# Editing a nanobody against an SH3 domain-containing protein

The target is an SH3 domain-containing protein from Pseudomonadota.

Target sequence: MSAIIKSFLAKYKLTNLAAALVWVVLPLTAQADSGHQAQTNKDAIVRSCPNRLCPVVQTLPKGIKFSWVLAKNGFVNIADSTLWVATTDIK

Starting nanobody (both chains are numbered sequentially): EVQLVESGGGLVQPGGSLRLSCVGSGRTSGIFYTGWYRQAPGQEPEFLARIFSLGSTDYADSVKGRFTISRDLAKSTVYLQMDYLKPEDTAVYYCNAFFLSGPGNAWGQGTQVTVSS

All structures and binding effects here are computed predictions, not measurements.

## Mutant 1: N105->D

The binder's N105, in CDR3, packs against the target's F8 and hydrogen-bonds to the backbone of its D80. Predicted binding after N105->D is reduced, so the starting design remains the running best.

The mutant has no reliable pose. Aspartate cannot donate a hydrogen bond as the amide can, and it brings a negative charge close to D80. Either could explain the loss.

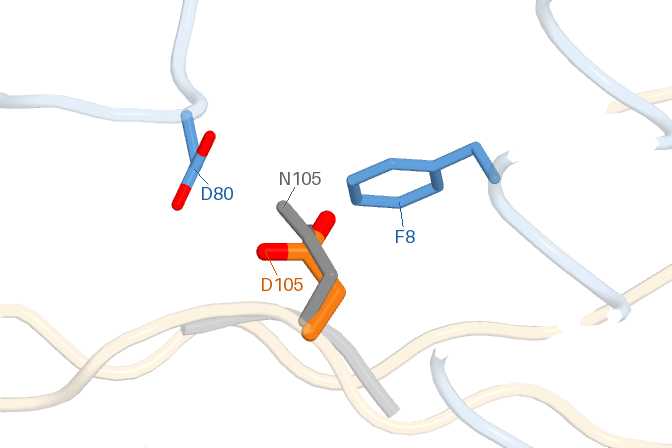
N105->D overlaid on the earlier pose near F8 and D80, with the old side chain gray, the new one orange and target residues blue. These views use one predicted model apiece and draw its polar contacts as dashes; only those that persist from model to model count as bonds in the text.

## Mutant 2: L54->I

L54, in the binder's CDR2, rests against the target's Q58 and hydrogen-bonds to it through its own backbone. With L54->I, the binder is predicted to grip the target worse, and leucine stays.

No dependable pose emerges. Isoleucine branches closer to the backbone, which may disturb the loop shape behind that bond.

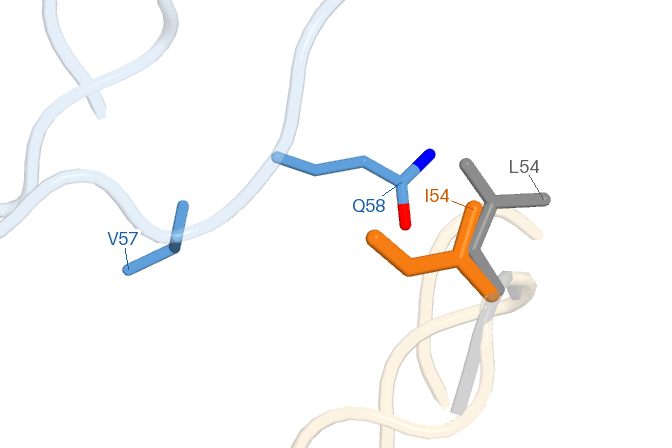
L54->I overlaid on the earlier pose near target V57 and Q58.

## Mutant 3: F98->L

The binder's F98, in CDR3, lies against target I78, D80 and S81. The modelled interface after F98->L is more stable, and this mutant becomes the running best.

L98 keeps only the S81 contact, and the pose shifts. The binder's F32 trades target L83 for I78, its R50 swaps a hydrogen bond to T82 for packing against L83, and its F52 reaches Q58, while its S53 loses a backbone bond to Q58. The smaller side chain probably lets the whole binder settle differently.

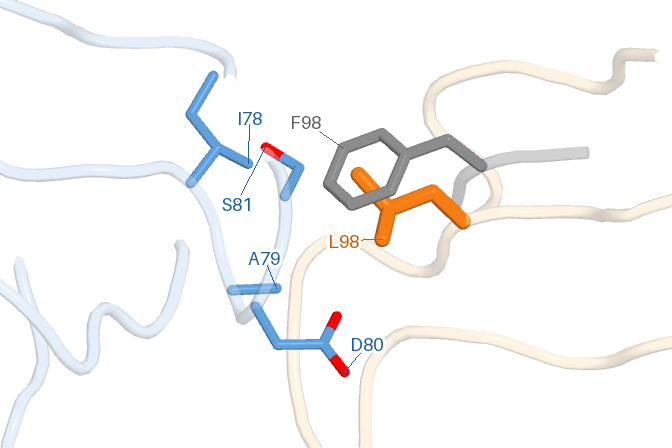
F98->L beside target I78, A79, D80 and S81.

## Mutant 4: F52->Y

F52, in the binder's CDR2, now sits against target V57, Q58 and L83. Predicted binding after F52->Y is sharply reduced, and the edit is dropped.

The mutant cannot be placed with confidence. The only addition is a hydroxyl, which may lack room or a bonding partner on this largely nonpolar patch.

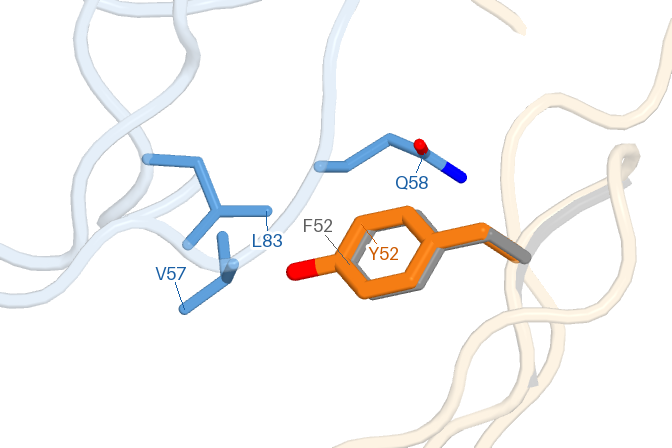
F52->Y overlaid on the earlier pose near target V57, Q58 and L83.

## Mutant 5: L100->W

The binder's CDR3 residue L100 starts out against target L60 and I78, but in the running best it contacts F66 and makes backbone hydrogen bonds to S67. With L100->W, the binder is expected to grip much worse, so L100 stays.

The pose becomes uncertain. Tryptophan's double ring may be too wide to fit while the backbone stays paired with S67.

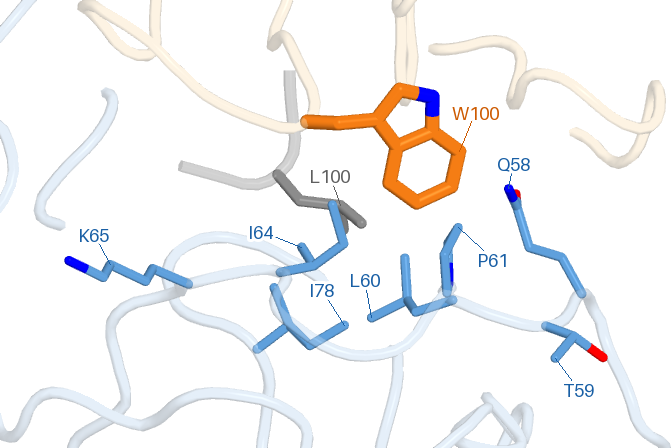
L100->W amid target residues including L60, I64, K65 and I78.

## Mutant 6: L100->R

This edit puts arginine where the binder's L100 meets target F66 and S67. The modelled interface after L100->R is far less stable, and the running best is unchanged.

There is no convincing pose. A charge is probably costly beside F66, and the target's nearby K65 is also positive.

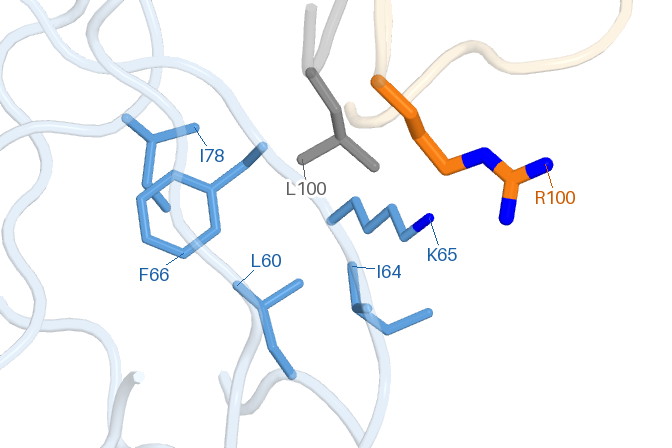
L100->R overlaid on the earlier pose near target L60, I64, K65, F66 and I78.

## Mutant 7: F32->L

F32, in the binder's CDR1, touches target V46, Q58, L60 and I78. Predicted binding after F32->L falls steeply, so phenylalanine is kept.

The mutant finds no trustworthy pose. Leucine is still hydrophobic, but it probably cannot cover this patch as the broad, flat ring does.

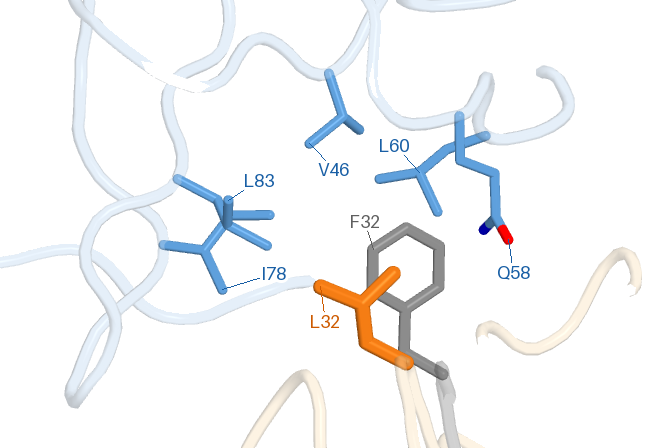
F32->L among target V46, Q58, L60, I78 and L83.

## Mutant 8: G102->P

The binder's G102, in CDR3, only grazes target S67. With G102->P, the binder is predicted to grip far worse, and the edit is discarded.

Its placement is unreliable. Proline restricts the backbone and removes its NH, which could upset the loop just two residues from L100's bonds to S67.

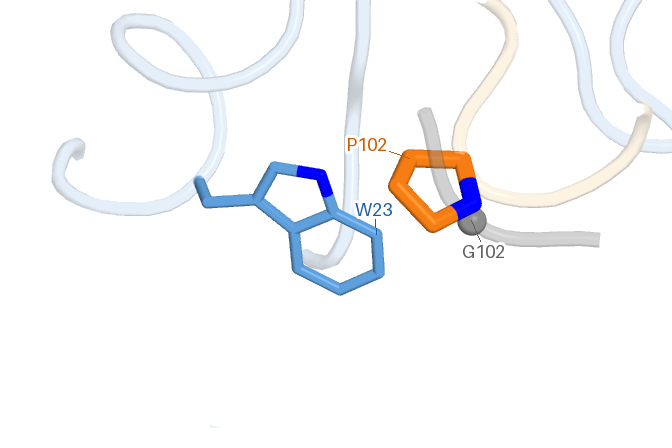
G102->P shown with target W23.

## Mutant 9: G104->D

G104, further along the binder's CDR3, lightly brushes target A79 and D80. The modelled interface after G104->D is less stable, so glycine stays.

D104 makes no lasting contact with the target. The binder's F32 picks up L83 and its framework residue W107 picks up F8, but the net result is still a loss. Repulsion from D80 or reduced loop flexibility may be responsible.

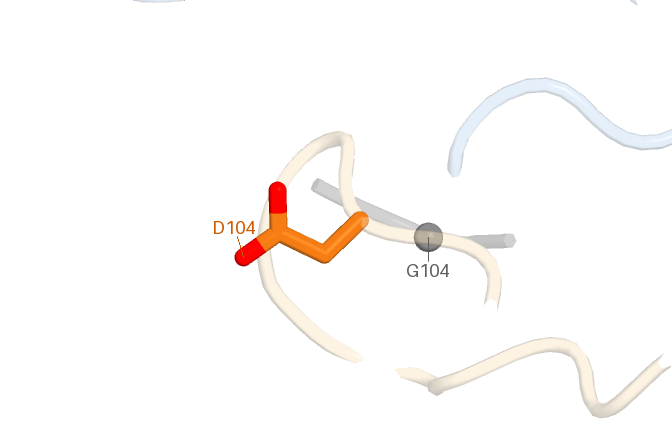
G104->D with the old binder overlaid on the new pose and no target residue close enough to draw.

## Mutant 10: L100->E

Glutamate replaces the binder's L100, which leans on target F66 and bonds to S67 through its backbone. Predicted binding after L100->E is greatly reduced, and leucine is retained.

No firm pose is found. Since both charge signs fare badly, repulsion from K65 cannot be the whole story. More likely, this nonpolar spot disfavors charge in general.

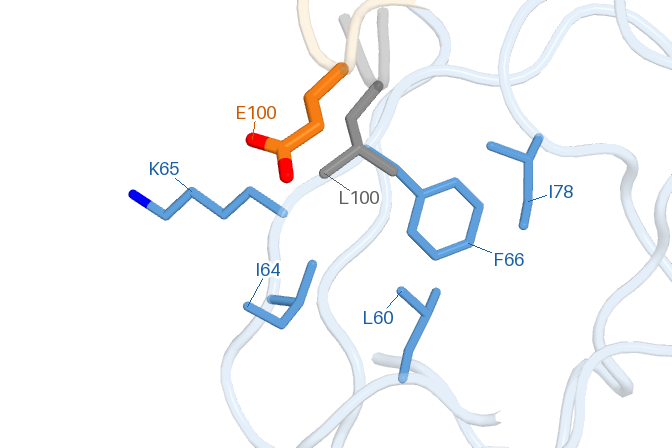
L100->E overlaid on the earlier pose near target L60, I64, K65, F66 and I78.

## Mutant 11: L54->D

In the running best, the binder's L54 makes only glancing contact with target Q58, T59 and P61. With L54->D, the binder is predicted to grip better. This is the new running best, carrying L98 and D54.

D54 hydrogen-bonds to Q58, the pose shifts, and the binder's W107 gains contact with target F8. A short polar side chain that can accept a bond from glutamine likely does more here than a loosely packed hydrophobic one.

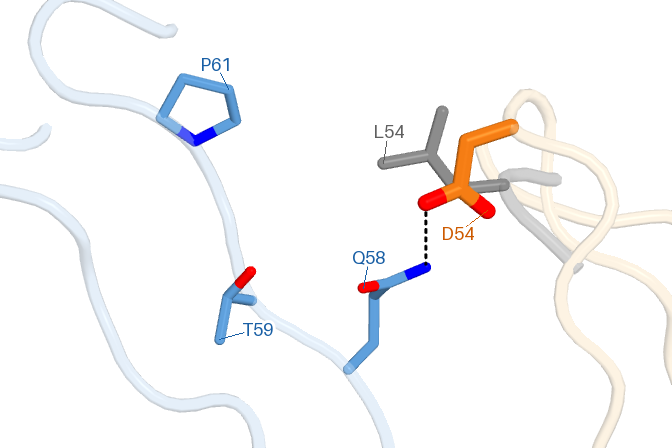
L54->D beside target Q58, T59 and P61.

## Mutant 12: L98->R

The binder's L98 rests against target S81. The modelled interface after L98->R is much less stable, so L98 stays.

The mutant has no well-defined pose, even though the target's D80 might look like a salt-bridge partner. Arginine is long and costly to bury, and this position seems to prefer something compact.

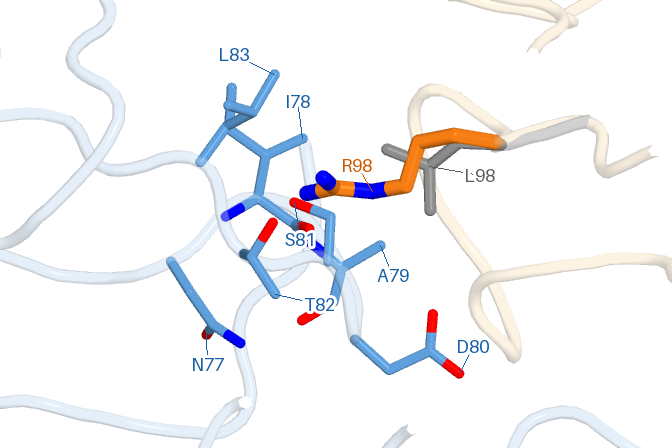
L98->R overlaid on the earlier pose beside the target stretch from N77 to L83.

## Mutant 13: L100->Y

The binder's L100 still contacts target F66 and hydrogen-bonds to S67 through its backbone. Predicted binding after L100->Y is about the same, and the running best keeps leucine.

Y100 packs against L60, I64 and F66 and preserves the backbone-to-backbone bond with S67. However, the other bond to S67 is gone, and the binder's N105 loses its bond to the D80 backbone. Extra packing and lost bonds may roughly cancel. A single ring evidently fits, although tryptophan fares badly on the earlier design.

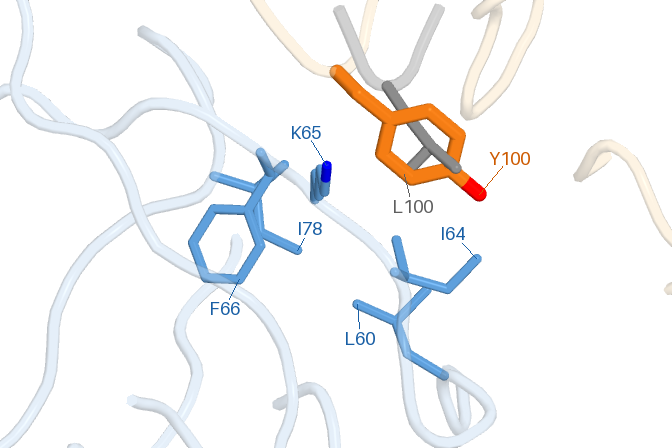
L100->Y among target L60, I64, K65, F66 and I78.

## Mutant 14: L100->R

Arginine again replaces the binder's L100 next to target F66 and S67, now with D54 present. With L100->R, the binder is expected to grip far worse, and the edit is not kept.

The pose is once more unresolved. Getting the same result on two backgrounds supports the idea that charge does not suit this site.

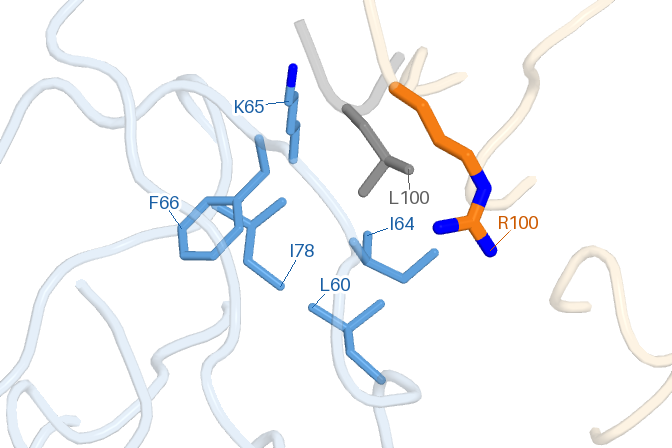
L100->R overlaid on the preceding pose near target L60, I64, K65, F66 and I78.

## Mutant 15: S56->L

S56, in the binder's CDR2, hydrogen-bonds to target Q58 in the running best. The modelled interface after S56->L is far less stable, so serine stays.

No credible pose results. Leucine removes the hydroxyl and adds bulk, probably costing the bond and crowding the loop around Q58.

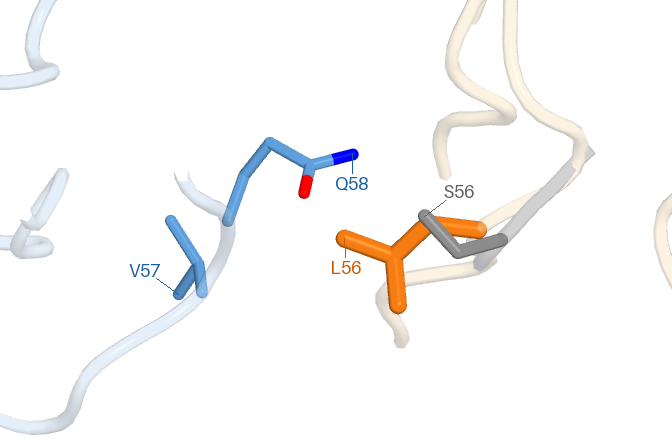
S56->L overlaid on the earlier pose near target V57 and Q58.

## Mutant 16: L98->F

This edit restores the binder's original phenylalanine where L98 touches target S81. Predicted binding after L98->F is strongly reduced, and leucine is kept.

F98 regains I78 and D80 alongside S81. The binder's F32 moves from I78 back to L83, and its L100 contacts I78 but loses its backbone bonds to S67. This suggests why leucine helps: the ring occupies I78 and holds CDR3 in an arrangement that cannot pair with the target's strand. More contacts at one residue can cost better ones elsewhere.

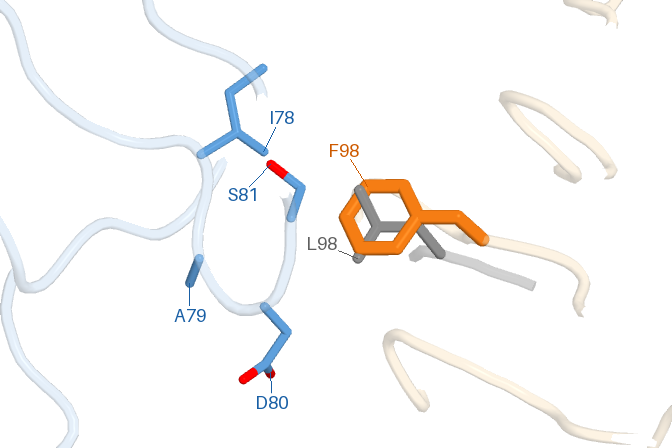
L98->F beside target I78, A79, D80 and S81.

## Mutant 17: S56->E

Glutamate replaces the binder's S56, which hydrogen-bonds to target Q58. With S56->E, the binder is predicted to grip much worse, and S56 remains.

E56 has no persistent target contact. The pose shifts, and over in CDR3 the binder's N105 loses packing and hydrogen bonds with target D80. Leucine and glutamate both fare badly here, so small size probably matters, and polarity alone is not enough.

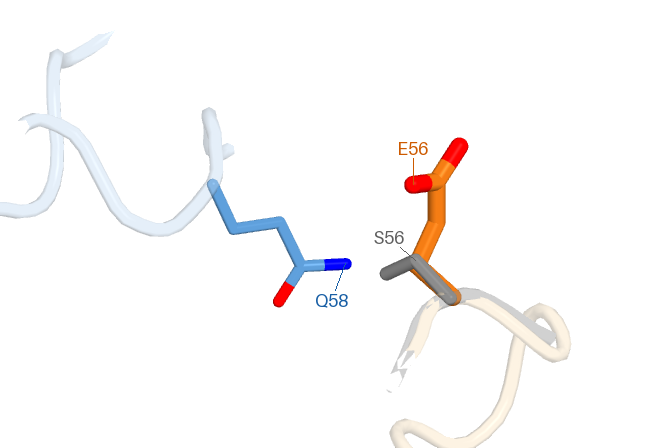
S56->E near target Q58.

## Mutant 18: G102->Y

The binder's G102 makes only marginal contact with target S67. The modelled interface after G102->Y is more stable, and this mutant becomes the running best.

Y102 packs against S34, V69 and D80, and its backbone hydrogen-bonds to S67. The ring appears to cover surface that glycine leaves unused. The earlier loss with proline therefore probably reflects its backbone constraints, since there is room for a large side chain.

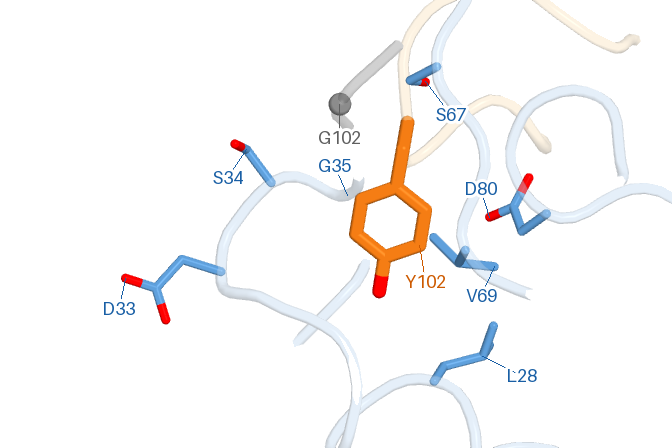
G102->Y among target residues including S34, S67, V69 and D80.

## The best design and what this target wants

The best design overall carries F98->L, L54->D and G102->Y. It is predicted to bind far better than the starting nanobody, with a confidently modelled interface.

Final sequence: EVQLVESGGGLVQPGGSLRLSCVGSGRTSGIFYTGWYRQAPGQEPEFLARIFSDGSTDYADSVKGRFTISRDLAKSTVYLQMDYLKPEDTAVYYCNALFLSYPGNAWGQGTQVTVSS

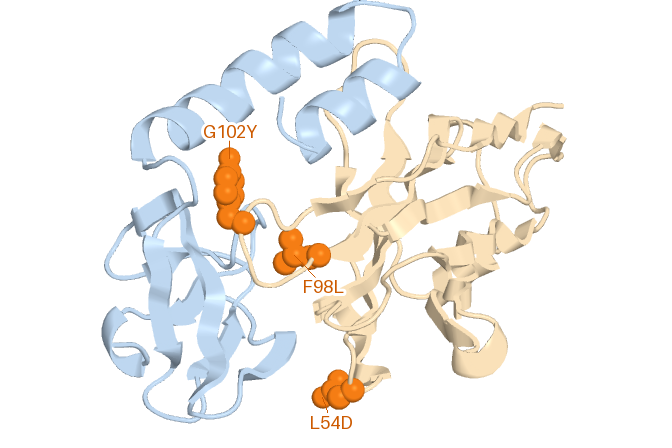
The final complex, with the target pale blue, the binder pale orange and side chains that differ from the start as orange spheres.

The predictions favor phenylalanine at binder positions 32 and 52. F32 covers target Q58, L60 and I78, while F52 covers V57, Q58 and L83. Avoid shrinking the first to leucine or adding a hydroxyl to the second. The binder's Y33 and R50 also contact L83, its D58 contacts V57 and its W107 contacts F8, though none of these is edited here.

Around the target's Q58, the predictions favor short hydrogen-bonding side chains: aspartate at binder position 54 and serine at 56. Isoleucine at 54, and leucine or glutamate at 56, are disfavored.

In CDR3, they favor backbone bonds to the target's S67 from binder positions 100 and 102. Leucine at 98 seems to permit that arrangement, whereas phenylalanine and arginine do poorly. Position 100 wants an uncharged side chain against F66, with leucine and tyrosine about equal and tryptophan, arginine and glutamate best avoided. Position 102 benefits from tyrosine and suffers with proline. Finally, the predictions favor keeping the binder's G104 and N105, both of which hydrogen-bond to the target's D80 in the final design, and avoiding aspartate at either position.